The starting design was a 73-residue helical minibinder against a CoA-binding domain-containing protein from Euryarchaeota. All structures and binding outcomes here were computed, and none was tested experimentally.

Target sequence: MDDSDTADPDATDPDTADSNSTDPDATGPDPSAPLETRMDALLDAETVAVVGCSRTPEKAAHRIPKYLQENGYRIVPVNPSADTILDEPAYDSLTEVPRDITIDVVDVFRPSEAVPGVVDDVLERREVVGDVDGLWLQLGIRNDDAAERAAAAGVAVVQDRCMKVEHERLR

Starting design: SLDEIVRRLMDPDVPLSPAERIDLRISLYEELAERARRLGRPDLDIREGIERLYREAREEARRRREAALAAAQ

Predicted structure:
Amino acid sequence: MDDSDTADPDATDPDTADSNSTDPDATGPDPSAPLETRMDALLDAETVAVVGCSRTPEKAAHRIPKYLQENGYRIVPVNPSADTILDEPAYDSLTEVPRDITIDVVDVFRPSEAVPGVVDDVLERREVVGDVDGLWLQLGIRNDDAAERAAAAGVAVVQDRCMKVEHERLR
Amino acid sequence: SLDEIVRRLMDPDVPLSPAERIDLRISLYEELAERARRLGRPDLDIREGIERLYREAREEARRRREAALAAAQ
Repeated sequence: MDDSDTADPDATDPDTADSNSTDPDATGPDPSAPLETRMDALLDAETVAVVGCSRTPEKAAHRIPKYLQENGYRIVPVNPSADTILDEPAYDSLTEVPRDITIDVVDVFRPSEAVPGVVDDVLERREVVGDVDGLWLQLGIRNDDAAERAAAAGVAVVQDRCMKVEHERLR
Repeated sequence: SLDEIVRRLMDPDVPLSPAERIDLRISLYEELAERARRLGRPDLDIREGIERLYREAREEARRRREAALAAAQ
């Protein structure tokens, strides 16, 4: 049976395995993909570092990471004002997270004007450790210039979206 | 509660720090998304609904300001 009507030969497709990719992590989330595709890819993370994570149970920066933790994500809190959040060690900065913890996505609960500094830390961590394929700015947080810097370096960025709400919708 | 979130966020006379505003915006979105799920409509465009609420609040504030100026002449 010649069933070329199913002829999407993805195993040897030059477009998916071709050598014109210069990024060793070309199989990670695509920074230039449509928003829904970027969100879906970032929700496949195993470990999420939460910059601006709160120890205060009533705040979204505590409730949202708690939801993610309850749904199978490893949470790495980043908050210099706390030693422990959500029963996890909290670190003073993203670059101080031990190298033996692989961070897939950085989830940000900081005001938009703080985002350039977070991107600086993400890019430093990528250079030193080689991790962090995604950056998620929570709802109400947007910095287009910083997001463009991260995307140019190969980081898939989502802005102005709630990770919990999108997880509930897409998973 | 949803009523409390809306009161604090939509009232132009309530001062909010940037961090408080972020927290309330996320909480509003989260609460509305939960209500959409309970109604069996997780596909509803919560973002558009919230933006309409903001537009209506700004229009109401503008009308109040115009009425106050007219009354003060």

The binder sat on the target mainly through helix 2. Its Ile22, Ile26, Tyr29 and Ala33 covered a nonpolar surface that included target Pro111, Leu139 and Val165. Binder Asp23, Ser27, Glu30 and Arg37 made polar contacts alongside, and Arg47 reached from helix 3 to the target loop carrying Asp160.

## Round 1: R37A

Binder Arg37, on helix 2, lay against target Glu168 and formed a salt bridge with it. R37A, applied to the starting design, yielded a far looser predicted binder. The variant could not be placed reliably on the target, probably because alanine had neither the reach nor the charge to pair with Glu168.

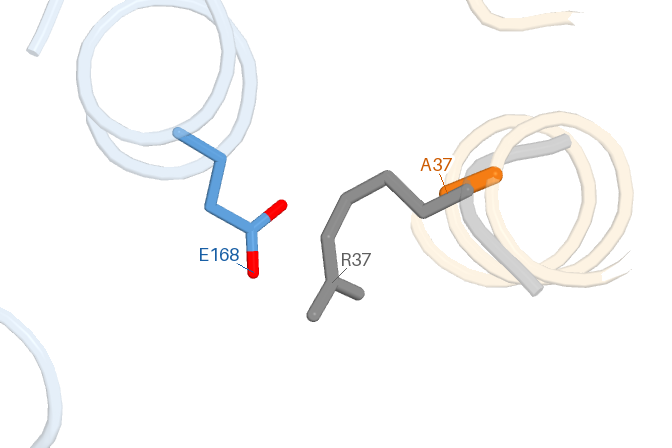
R37A beside target Glu168, with the old side chain gray, the new one orange and the target blue. The close-ups each come from a single predicted structure, whose polar contacts are dashed; the text follows the consensus of the predictions, so the two can differ.

## Round 2: R47E

Binder Arg47 formed a salt bridge with target Asp160, hydrogen-bonded to its backbone and rested against target Arg161. The R47E variant, built from the starting design, was predicted to be much the weaker binder. No dependable binding position emerged. Repulsion from Asp160 plausibly outweighed any attraction to Arg161.

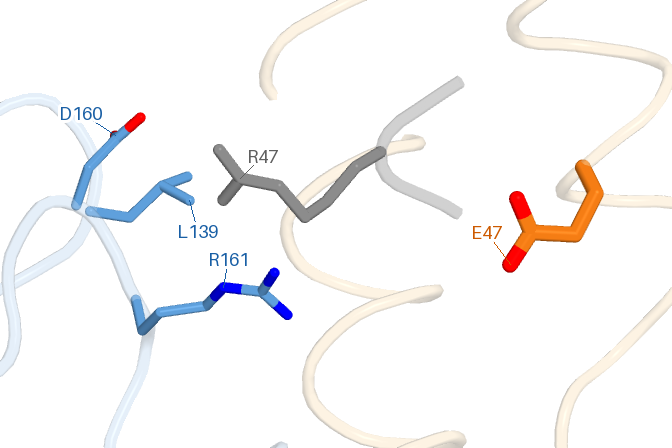
R47E overlaid on the earlier pose, with target Leu139, Asp160 and Arg161.

## Round 3: D23K and Y29R

Binder Asp23 hydrogen-bonded to the backbone of target Ala60, while binder Tyr29 covered target Leu139, Cys162 and Val165. D23K with Y29R likely made the binder far looser, according to the model. Its placement was uncertain. Losing a hydrogen-bond acceptor or putting charge on a nonpolar patch could each have been responsible.

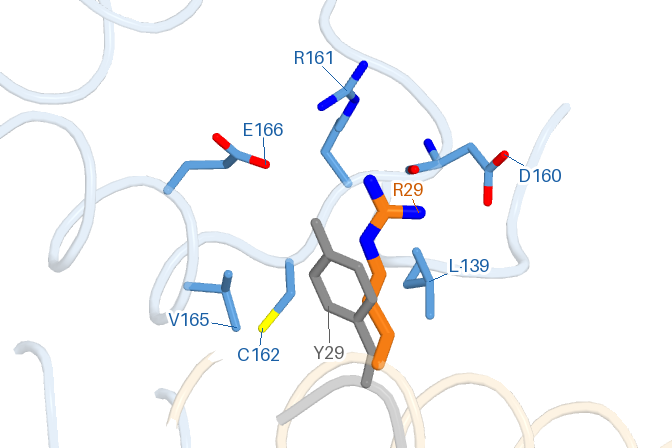
Y29R overlaid on the earlier pose, near target Leu139, Cys162 and Val165.

## Round 4: E30A and R47F

Binder Glu30 formed salt bridges with target Arg63 and Lys164, and binder Arg47 with target Asp160. Applying E30A and R47F yielded much looser predicted binding, with no well-defined complex. Losing Arg47 may have been enough, given round 2, but the mutations were not separated.

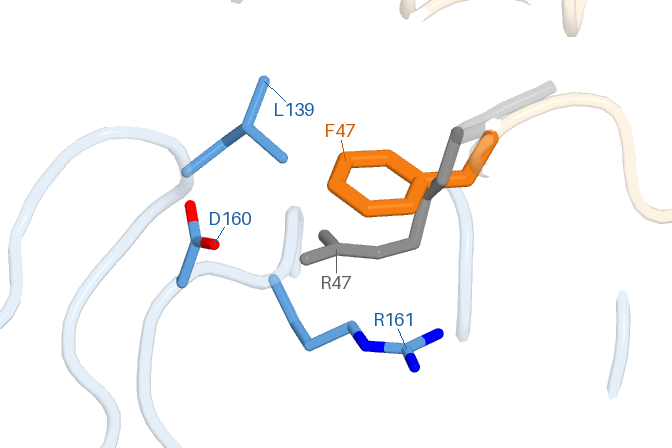
R47F overlaid on the earlier pose, with target Leu139, Asp160 and Arg161.

## Round 5: D23E

D23E lengthened the binder side chain that hydrogen-bonded to target Ala60. The variant was computed to be weaker than the starting design. Glu23 kept that bond, touched target Lys59 and gained a salt bridge to target Arg63. However, binder Ile22 lost contact with target Pro111 and Ile141, and binder Ile26 with target Phe109. The extra length may have shifted the helix at the expense of nonpolar packing.

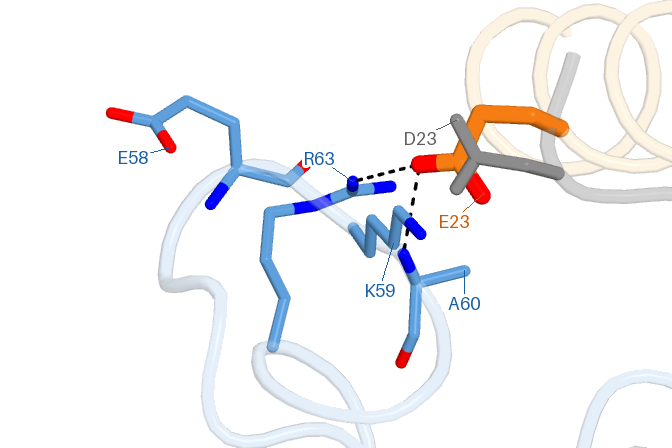
D23E with target Glu58, Lys59, Ala60 and Arg63.

## Round 6: Y29L

The ring of binder Tyr29 lay across target Leu139, Cys162 and Val165. Y29L was predicted to make the binder far looser, and no convincing complex formed. Leucine is also hydrophobic, so the patch probably needed the ring's length or flat face.

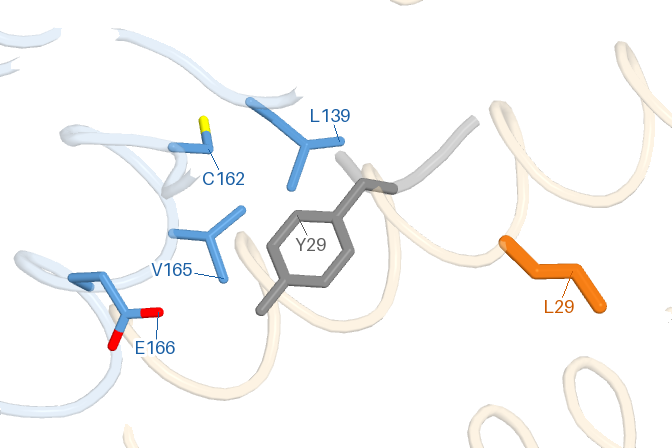
Y29L overlaid on the earlier pose, with target Leu139, Cys162, Val165 and Glu166.

## Round 7: A33G

Binder Ala33 set its methyl group against target Val165. A33G yielded a much looser modelled binder whose position on the target was unresolved. Glycine removed the methyl and may also have destabilized helix 2 by making the backbone more flexible.

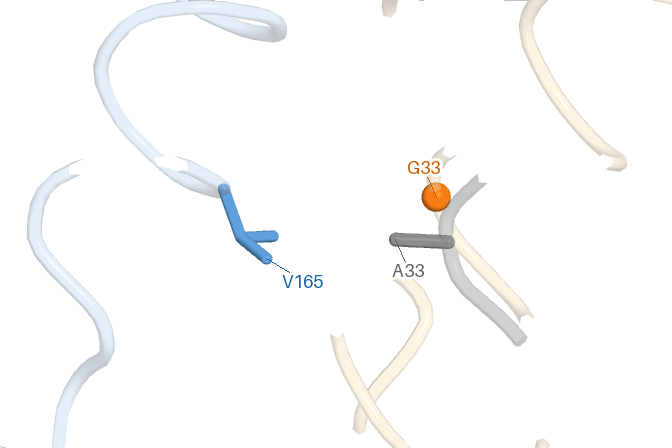
A33G beside target Val165.

## Round 8: P42E

Binder Pro42 sat in the loop between helices 2 and 3, without lasting target contact. The P42E variant was predicted to be the stronger binder and replaced the start as the working design. Glu42 made no lasting contact either, but binder Arg47 now also leaned on target Leu139. A freer loop may have let helix 3 settle differently, though the contacts offered only indirect support.

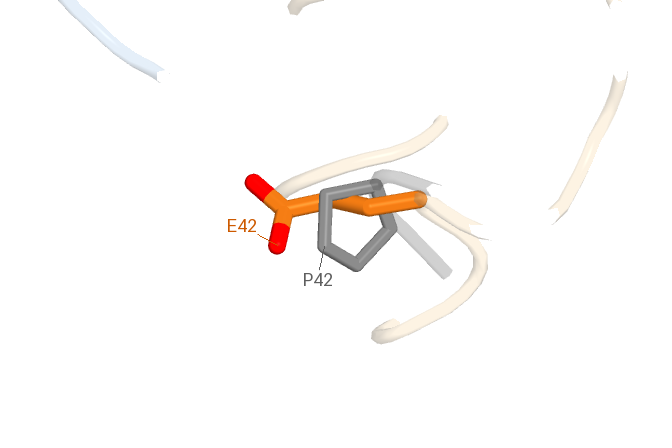
P42E with the old binder overlaid on the new pose and no target residue close enough to draw.

## Round 9: I22T and R47Y

In the working design, Ile22 touched target Arg110, Pro111 and Ile141, and Arg47 engaged target Leu139, Asp160 and Arg161. I22T with R47Y likely made the binder far looser, by prediction, and it had no reliable placement. Threonine offered less nonpolar surface and tyrosine could not form the salt bridge. Either loss could have mattered.

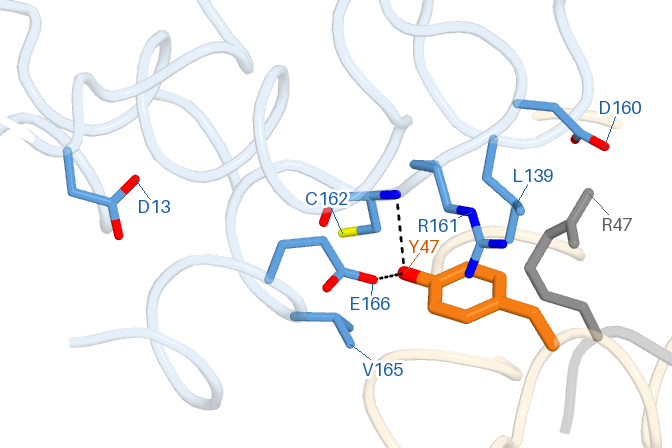
R47Y with nearby target residues, including Leu139, Asp160 and Arg161.

## Round 10: R25E

Binder Arg25, on helix 2, only grazed target Leu139 and Gly140. R25E, applied to the working design, yielded a looser predicted binder. Glu25 stayed just as peripheral, and binder Tyr29 gained a hydrogen bond to target Glu166. Binder Arg47, however, lost its contact with target Leu139 and its bond to the Asp160 backbone, suggesting that the charge reversal acted indirectly.

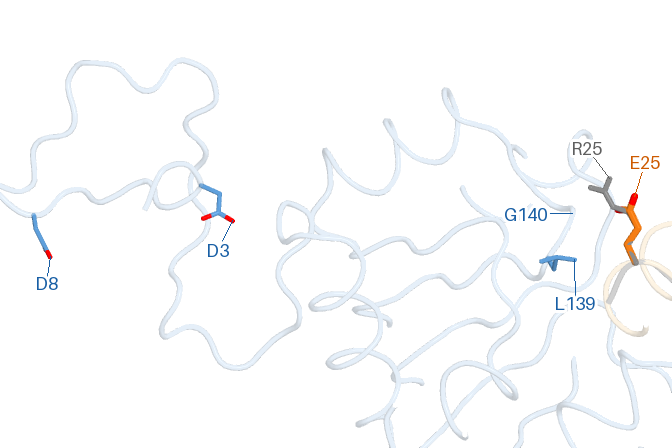
R25E with target Asp3, Asp8, Leu139 and Gly140.

## Round 11: E30T

Binder Glu30 paired with target Arg63 and Lys164 from helix 2. The E30T variant was computed to be the stronger binder and became the working design, retaining P42E. Thr30 only brushed target Arg63, Ile64, Cys162 and Val165. Both salt bridges were gone, as was binder Arg47's contact with target Leu139, so the contacts did not explain the gain. Perhaps stripping water from glutamate had cost more than its charge pairs returned.

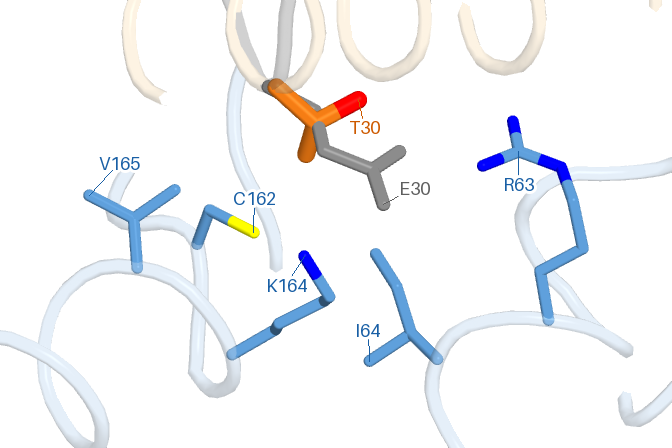
E30T with target Arg63, Ile64, Cys162, Lys164 and Val165.

## Round 12: I26F and R47K

Binder Ile26 nestled among target Ala60, Phe109 and Leu139, while binder Arg47 held the side chain and backbone of target Asp160. I26F with R47K was predicted to make the binder far looser than the working design. No trustworthy arrangement was found. Phenylalanine may have been too bulky, or lysine may have failed to reproduce arginine's hydrogen bonding despite keeping its charge.

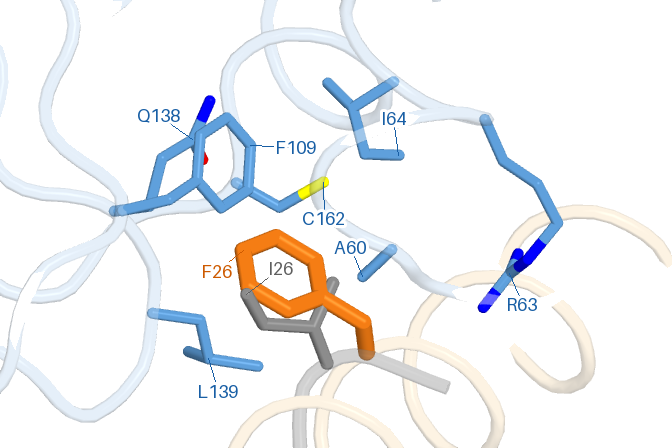
I26F among target residues including Ala60, Ile64, Phe109 and Leu139.

## Round 13: A19E

Binder Ala19, early in helix 2, had no persistent target contact. A19E yielded a binder predicted to be about equivalent to the working design, and was not kept. Glu19 skimmed target Pro111, and binder Ile26 picked up target Ile64. Position 19 was probably too peripheral to matter much.

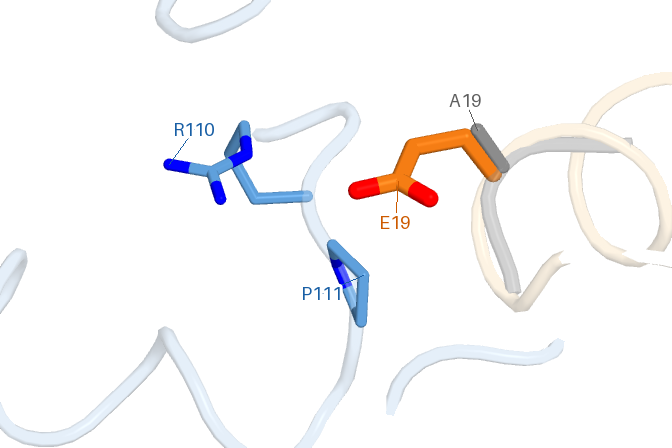
A19E with target Arg110 and Pro111.

## Round 14: R25K and I26E

Binder Arg25 lightly touched target Leu139 and Gly140, and binder Ile26 rested on target Ala60, Phe109 and Leu139. The variant with R25K and I26E was modelled as neither stronger nor weaker, leaving the working design unchanged. Binder Lys25 and Arg47 both settled against target Leu139. Glu26 contacted target Ala60, Ile64, Gln138, Leu139 and Cys162, and hydrogen-bonded to Gln138. The cost of sheltering a charge may have offset these contacts, or the two mutations may have cancelled.

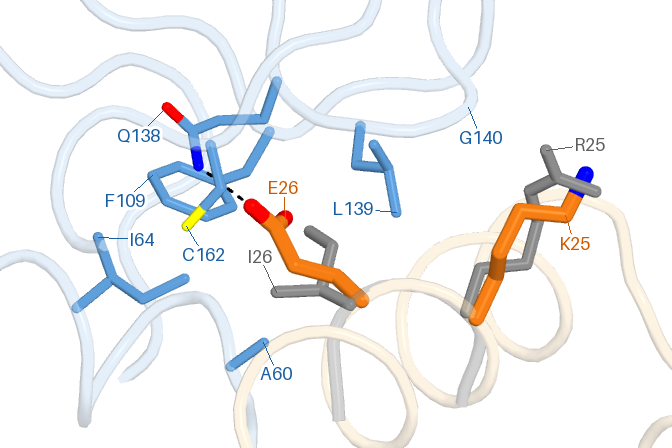
I26E and R25K with target residues including Ala60, Gln138, Leu139 and Gly140.

## Round 15: I26E and R58H

Binder Ile26 still lay against target Ala60, Phe109 and Leu139, while binder Arg58, on helix 3, had no sustained target contact. I26E with R58H likely made the binder tighter, according to the model, and both were kept. Glu26 made the same contacts as in round 14, including the bond to target Gln138, and His58 made no sustained contact. Binder Arg47 regained target Leu139 but lost its bond to the Asp160 backbone. Glutamate plausibly suited the site by combining a nonpolar stem with a polar tip, but neither mutation was tested alone, so the gain belonged to the pair.

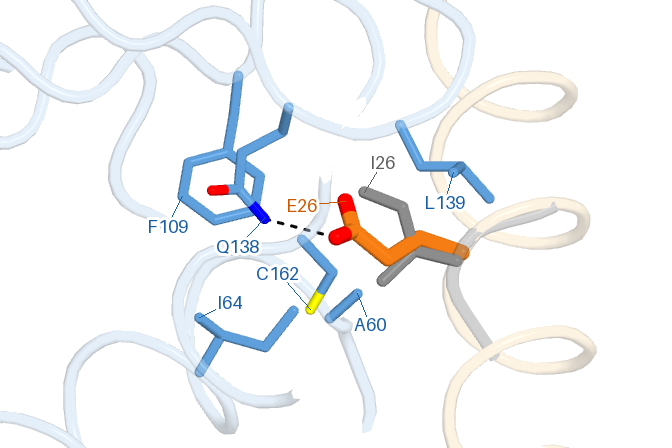
I26E with target Ala60, Ile64, Phe109, Gln138, Leu139 and Cys162.

## The final design

The best design came from round 15 and carried I26E, E30T, P42E and R58H. It was predicted to bind far better than the start, with a confidently modelled interface.

Final sequence: SLDEIVRRLMDPDVPLSPAERIDLRESLYTELAERARRLGREDLDIREGIERLYREAHEEARRRREAALAAAQ

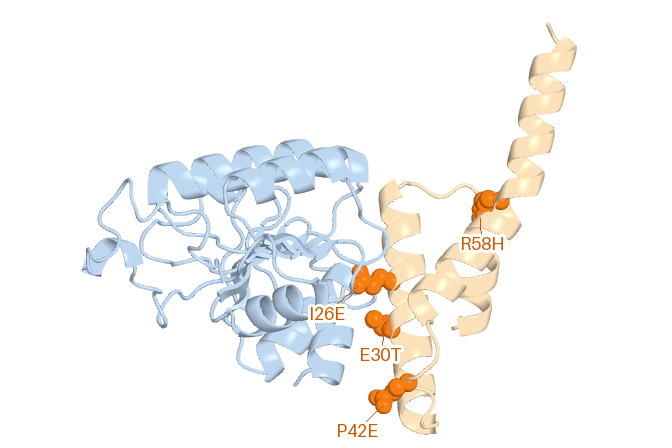
The final complex, with the target pale blue, the binder pale orange and the side chains changed from the start as orange spheres.

## What this target wanted

The predictions favored a helix laid along the target's nonpolar surface. This meant a hydrophobic residue at binder position 22 against target Pro111 and Ile141, tyrosine at 29 over target Leu139, Cys162 and Val165, and alanine at 33 against Val165. They also favored arginines at binder positions 37 and 47, paired with target Glu168 and Asp160, and a short aspartate at 23 for the backbone of target Ala60.

Threonine was preferred to glutamate at binder position 30, and glutamate to proline at loop position 42. Position 26 accepted isoleucine or a glutamate reaching target Gln138, the latter improving predicted binding when paired with R58H.

The predictions argued against trimming binder Tyr29, Ala33 or Arg37, lengthening Asp23, or reversing the charge of Arg25. Every variant lacking Arg47 fared far worse, although only R47E tested that position alone. Extra salt bridges were an unreliable guide, since predicted binding weakened when D23E added one and strengthened when E30T gave them up.